# Side-chain swaps in a minibinder against bacterial calpastatin

An isoleucine on a surface helix of bacterial calpastatin offers a hydrophobic contact between a glycine and an aspartate. Around it lies the site addressed by a helical minibinder of 71 residues. All structures and effects here are computed: a prediction of the interface, rather than an experiment, settles each outcome.

Target sequence: MKQNPILTNESNNGTHTDKYNLQRFLDAQSHYYEQALQEVQNGYKSSHWIWFIFPQLATLGHSYNAKYYGISGYDEAEAYLKHPVLGSRLRTITKALLTHTDMNVVNIFGGIDAMKVCSCMTLFDAVLPDDVFQEVLDKFYNGKYDKKTLDYM

Starting binder: SGEPGTLEDYMAYYELYQELYDRVAAGEAGELSDDQKELYEIMRDMLDNSTDNQEPLPIARQLLRRILAAQ

Structure prediction before any mutation:
Amino acid sequence: MKQNPILTNESNNGTHTDKYNLQRFLDAQSHYYEQALQEVQNGYKSSHWIWFIFPQLATLGHSYNAKYYGISGYDEAEAYLKHPVLGSRLRTITKALLTHTDMNVVNIFGGIDAMKVCSCMTLFDAVLPDDVFQEVLDKFYNGKYDKKTLDYM
Amino acid sequence: SGEPGTLEDYMAYYELYQELYDRVAAGEAGELSDDQKELYEIMRDMLDNSTDNQEPLPIARQLLRRILAAQ
């Protein structure tokens, strides 16, 4: 089929959520988002949700979960932020992280997951600069970005 | 406690691992030093099996420091 994704036999089948399968995040988050938000608010991650709560570029990870929940690039990250549920949840949990004072993100997330959060903040800062994502990088990562994320975008 | 230094170590550690991954993917695995190969394999195995708040093994941090000090 060479038609534009706007024109499908199911009427615009290829123009929205099916393009990136953002539903995979909604499905995973339906069971974990409130728990993840509570853990971030409390300043200690004790359960398993990093890949779909703070997503990163697909090229940065090698496990099944890192690839399945990996963001393909700028356009998917932009679609994620514009999504009324996913974008709102990401901003809310990012703001919850920002409420912490004098905490090391390694103590909140563990060392490996703290690096995934840095990658996530770098990715979404590229899509929406000068916002809460940069605030996290400034506050918790000394203003440093994940260079690999910038290189692969 | 060294917590600020710990964060910088983790950031350098992850950047180095990604560089090594790129070189292995490019077919350059035979050009890695023994320390680089061991670090790559430890991190690959840890990331492939990570389901928890997992920390790098102490040996991985020692390898990182040796690799960075070599240049």

Each step modifies the baseline, the best design up to that point, and is compared with it.

## 1. Position 8

The binder receives aspartate in place of Glu8, a first-helix residue with no lasting target contact. Computed binding is about the same, and the baseline stands. Asp8 only grazes the target's Asn142 and Lys144, so shortening this acid probably matters little.

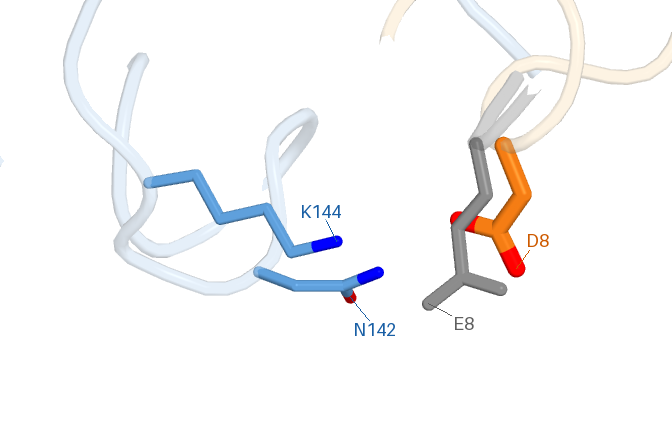
Aspartate (orange) in place of Glu8 (gray), with the target's Asn142 and Lys144 (blue). Each close-up shows one of several predicted models, with close polar atoms joined by dashes; a bond that most other predictions lack is treated as absent in the text.

## 2. Position 10

Aspartate goes in place of Tyr10, which extends from the first helix onto the target's Val106, Gly111 and Met115. Predicted affinity falls, and tyrosine stays. No reliable bound structure emerges, but a small charged group would plausibly cover this nonpolar patch poorly.

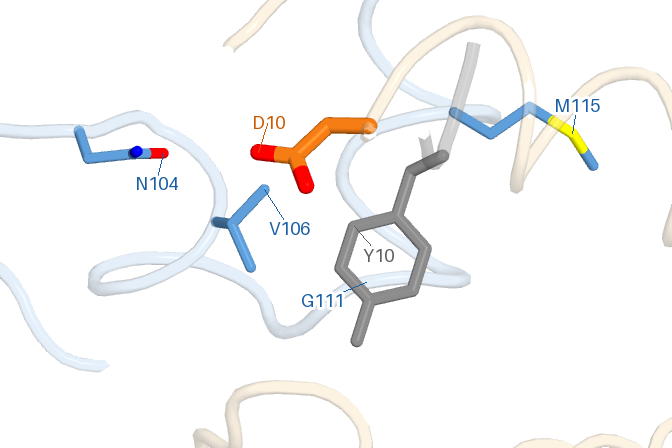
Aspartate in place of Tyr10, with the target's Val106, Gly111 and Met115.

## 3. Position 10 again

Asparagine in place of Tyr10 presents a neutral amide to the same patch. The variant scores below the baseline and is dropped. Its placement is also uncertain, but the result suggests that losing the ring is costly even without an added charge.

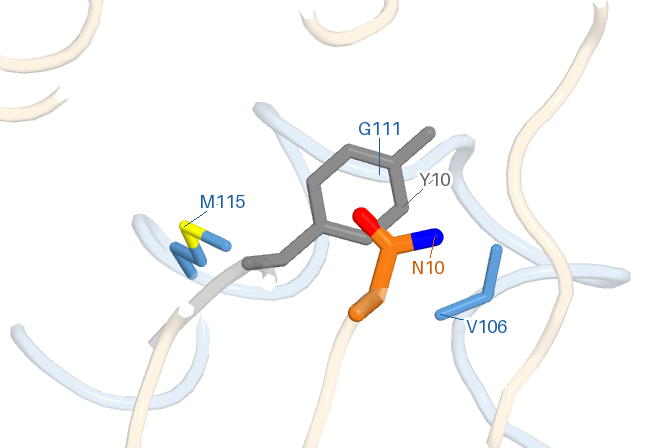
Asparagine in place of Tyr10, with the target's Val106, Gly111 and Met115.

## 4. Position 50

This swap puts leucine in place of Ser50, a loop residue that brushes the target's Trp51. Predicted affinity holds level, and serine remains. Leucine finds no consistent partner, so its extra hydrophobic surface apparently goes unused.

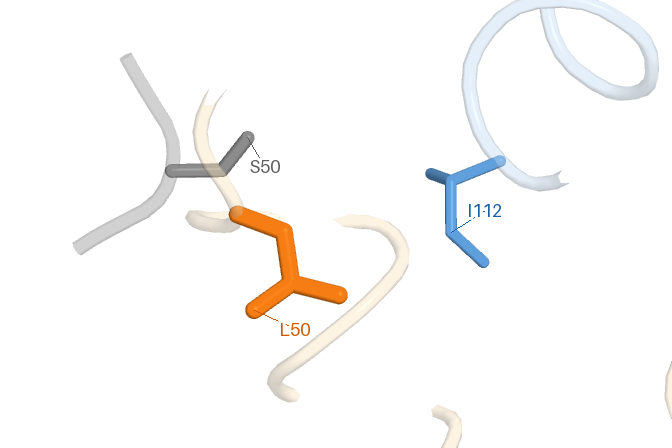
Leucine in place of Ser50, with the target's Ile112.

## 5. Position 46

The second helix takes asparagine in place of Met46, which rests against the target's Ile112. Computed binding scarcely moves, leaving the baseline as it is. Asn46 loses the contact, perhaps tolerably because the binder's Leu47 also lies against that isoleucine in the baseline.

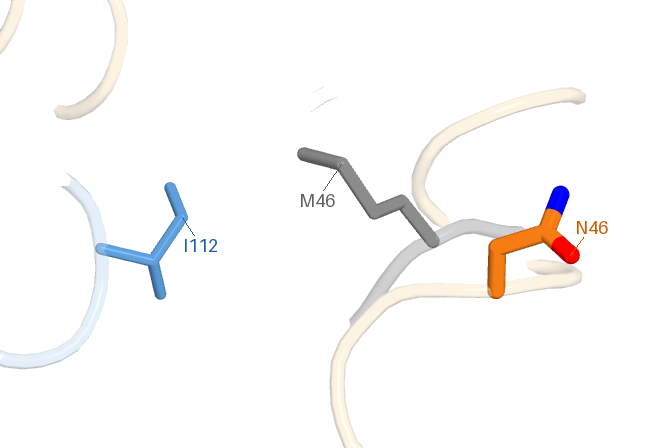
Asparagine in place of Met46, with the target's Ile112.

## 6. Position 22

Methionine stands in place of Asp22, a first-helix residue that forms a salt bridge with the target's Lys148 and a hydrogen bond with its Tyr152. The variant scores about level with the baseline and is set aside. Met22 merely skims Tyr152. The original polar bonds may be worth little, as is common where water competes for them.

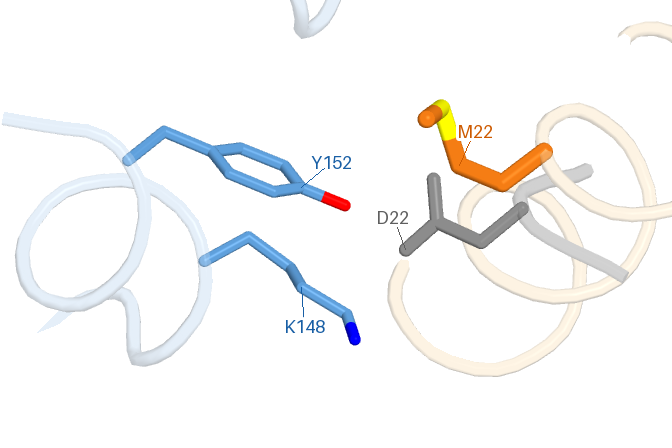
Methionine in place of Asp22, with the target's Lys148 and Tyr152.

## 7. Positions 10, 46 and 48

This step combines glutamine in place of Tyr10, leucine in place of Met46 and threonine in place of Asp48. On the target, the tyrosine covers Val106, Gly111 and Met115, the methionine meets Ile112, and the aspartate lightly contacts His62 and Ser63.

The combination is predicted to impair binding and is discarded. There is no dependable structure to interpret. Loss of the tyrosine would fit steps 2 and 3, although its share cannot be separated here.

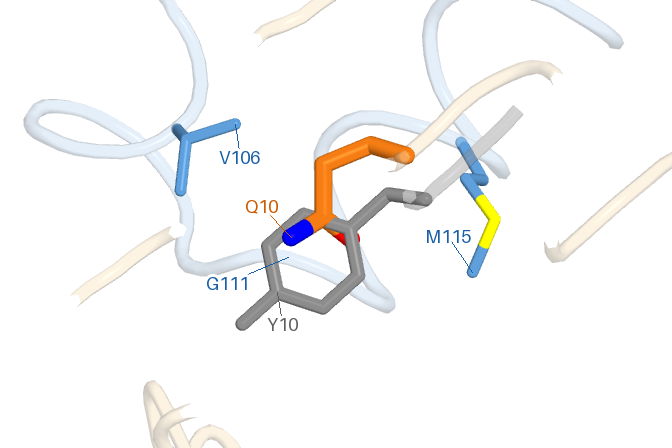
Glutamine in place of Tyr10, with the target's Val106, Gly111 and Met115.

## 8. Position 21

Aspartate goes in place of Tyr21, whose ring leans from the first helix onto the target's His62. Predicted affinity rises sharply, and this variant becomes the baseline.

Asp21 hydrogen-bonds to His62 and forms a salt bridge with the target's Lys148. Farther away, the binder's Ser50 gains a hydrogen bond to the target's Asp113. A carboxylate probably suits the histidine and lysine better than a ring does, since it can accept a hydrogen bond from one while balancing the charge of the other.

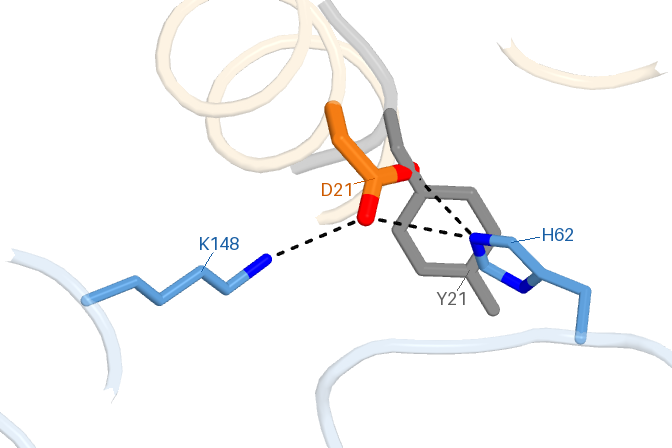
Aspartate in place of Tyr21, with the target's His62 and Lys148.

## 9. Position 50 again

The loop receives tryptophan in place of Ser50, which now touches the target's Trp51 and bonds to its Asp113. Computed binding goes up, and the swap is carried forward.

Trp50 lies against the target's His48, Trp49, Trp51 and Phe52. Elsewhere, the binder's Tyr14, Met43 and Asp48 gain contacts with the target's Asp146, Ile112 and Ser63 backbone, respectively. The broad indole may engage an aromatic cluster that leucine, on an earlier baseline, does not.

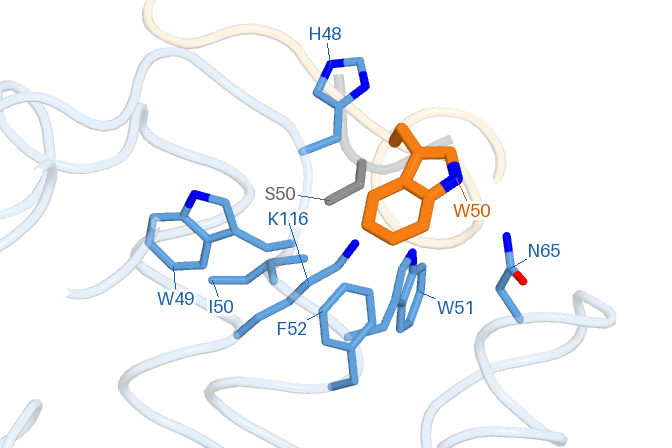
Tryptophan in place of Ser50, with the target's His48, Trp49, Trp51 and Phe52.

## 10. Positions 44, 50 and 51

The swaps are threonine in place of Arg44, tyrosine in place of Trp50 and tyrosine in place of Thr51. Arg44 rests on the target's His62 and Trp50 on its aromatic cluster, while Thr51 touches its Ile112 and hydrogen-bonds to its Asp113.

The variant scores far below the baseline and is dropped. Neither Thr44 nor Tyr51 holds a target contact. Tyr50 keeps the target's His48 and Trp51 and bonds to its Asn65, but leaves Trp49 and Phe52. The binder's Tyr10 and Tyr14 also lose contacts, so the cost may be spread across the interface.

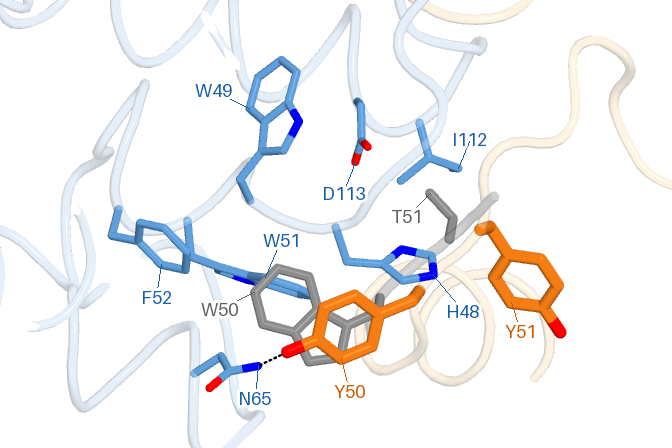
Tyrosines in place of Trp50 and Thr51, with the target's His48, Trp51, Asn65, Ile112 and Asp113.

## 11. Positions 5, 50 and 58

The binder takes isoleucine in place of Gly5, serine in place of Trp50 and glutamine in place of Pro58. Gly5, in a loop, grazes the target's Val106, Trp50 covers the aromatic cluster, and Pro58, in the third helix, has no regular partner.

Together the swaps are predicted to improve binding, and all enter the baseline. Ser50 touches the target's Trp51 and hydrogen-bonds to its Asp113 and Lys116. The binder's Leu7 gains contact with the target's Val105, and the binder's Asp52 with the target's Gly110 and Gly111. Neither Ile5 nor Gln58 steadily meets the target. Since tryptophan scores above serine in step 9, an indirect effect of these two is possible, but the contacts do not settle the cause.

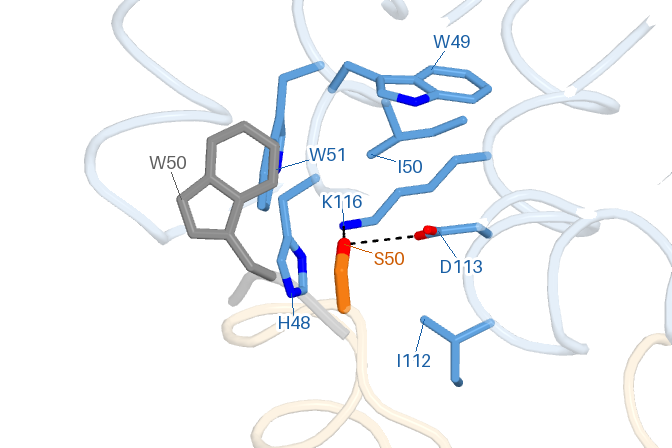
Serine in place of Trp50, with the target's Trp51, Asp113 and Lys116.

## 12. Position 48

Glutamate in place of Asp48 lengthens a second-helix acid that sits against the target's Ser63. Predicted affinity is essentially unchanged, and aspartate stays. Glu48 also reaches the target's His62, a contact that seems to add little.

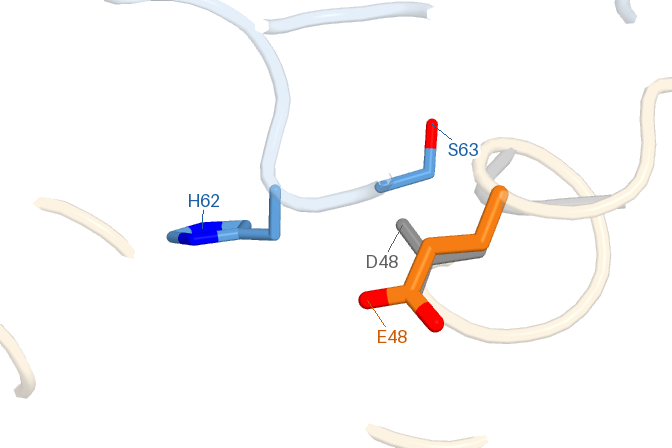
Glutamate in place of Asp48, with the target's His62 and Ser63.

## 13. Positions 25, 46 and 56

This step brings asparagine in place of Ala25, glutamine in place of Met46 and alanine in place of Pro56. Of the old residues, only Met46 consistently touches the target, at Ile112.

Computed binding stays about level, and the baseline is retained. Gln46 still meets Ile112, Asn25 brushes the target's His62, and Ala56 has no stable partner. Contacts gained and lost elsewhere may be minor or may cancel.

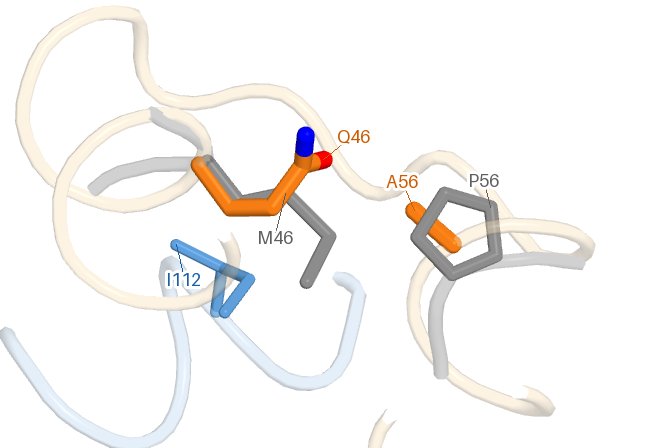
Glutamine in place of Met46 and alanine in place of Pro56, with the target's Ile112.

## 14. Position 37

Arginine goes in place of Lys37, a second-helix residue without a persistent target contact. The variant scores on a par with the baseline and is not kept. Arg37 preserves the charge and likewise finds no partner, which probably explains the tie.

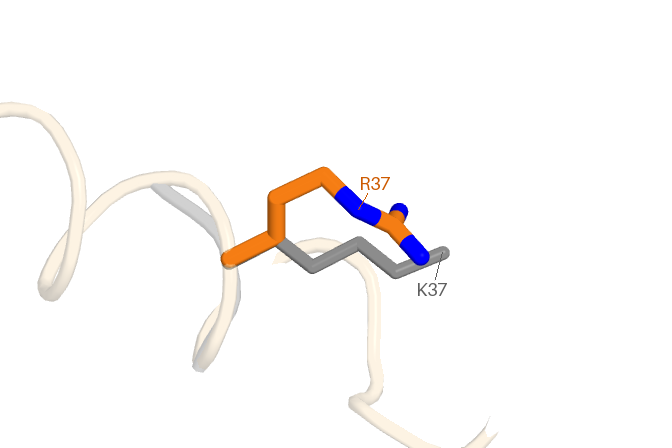
Arginine in place of Lys37, with no target residue near enough to show.

## 15. Positions 7, 47 and 52

The swaps are phenylalanine in place of Leu7, tryptophan in place of Leu47 and tyrosine in place of Asp52. Leu7 sits among the target's Val105, Val106 and Tyr141. Leu47 contacts the target's Ile112 and bonds through its own backbone to the target's Lys116. Asp52 hydrogen-bonds to the target backbone at Gly111 and Ile112.

Predicted affinity falls steeply, and none is adopted. Phe7 adds the target's Met115, Trp47 shifts from Ile112 to the target's Leu60, Met115 and Lys116, and Tyr52 loses the backbone bonds. Asp52 may cap the start of the target helix, a role ill suited to tyrosine, but no swap is tested alone.

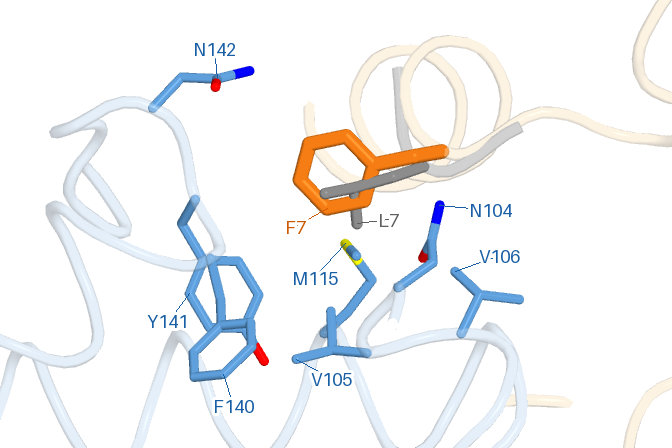
Phenylalanine in place of Leu7, with the target's Val105, Val106, Met115 and Tyr141.

## 16. Positions 14, 47 and 48

The binder receives glutamate in place of Tyr14, phenylalanine in place of Leu47 and glutamate in place of Asp48. The old side chains rest on the target's Met115, Ile112 and Ser63, respectively.

Computed binding goes down by a wide margin, and the baseline stands. Glu14 still touches Met115 but brings a negative charge near the target's Asp146. Phe47 spans Ile112 and Met115, and Glu48 hydrogen-bonds to the target's His62 and Ser63. Because Glu48 alone changes little in step 12, repulsion at binder position 14 or bulk at 47 is the likelier cause.

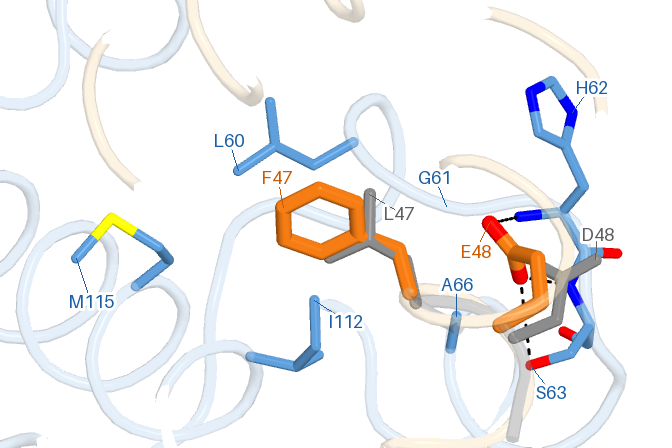
Glutamate in place of Asp48 and phenylalanine in place of Leu47, with the target's His62, Ser63, Ile112 and Met115.

## What the target wants from a binder

The best design of the series comes from step 11 and scores far above the start. It carries isoleucine in place of Gly5, aspartate in place of Tyr21 and glutamine in place of Pro58.

Final binder: SGEPITLEDYMAYYELYQELDDRVAAGEAGELSDDQKELYEIMRDMLDNSTDNQEPLQIARQLLRRILAAQ

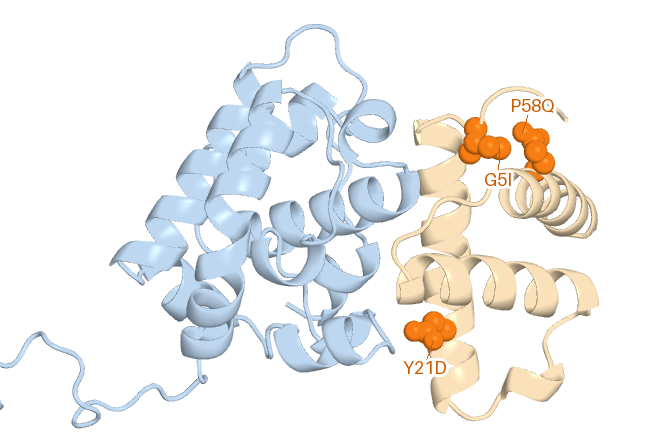
The final complex, with the target pale blue, the binder pale orange and the side chains that differ from the start as orange spheres.

The predictions favor a first helix with two kinds of surface. Leu7, Tyr10, Met11 and Tyr14 cover the nonpolar region around the target's Val106, Met115 and Tyr141, with the clearest evidence for tyrosine at position 10. Farther along, they favor a short acid at position 21, facing the target's His62 and Lys148.

Around the target's Ile112, the preferred design keeps leucine at binder position 47 and small hydrogen-bonding residues at 50 to 52, although tryptophan at 50 offers an aromatic alternative. Binder positions 8, 22, 37, 46 and 48 tolerate the single swaps tried.

The predictions disfavor small polar residues at position 10. Less certainly, because these swaps come in groups, they also argue against an acid at 14, a short side chain at 44, and aromatic bulk at 47, 51 or 52.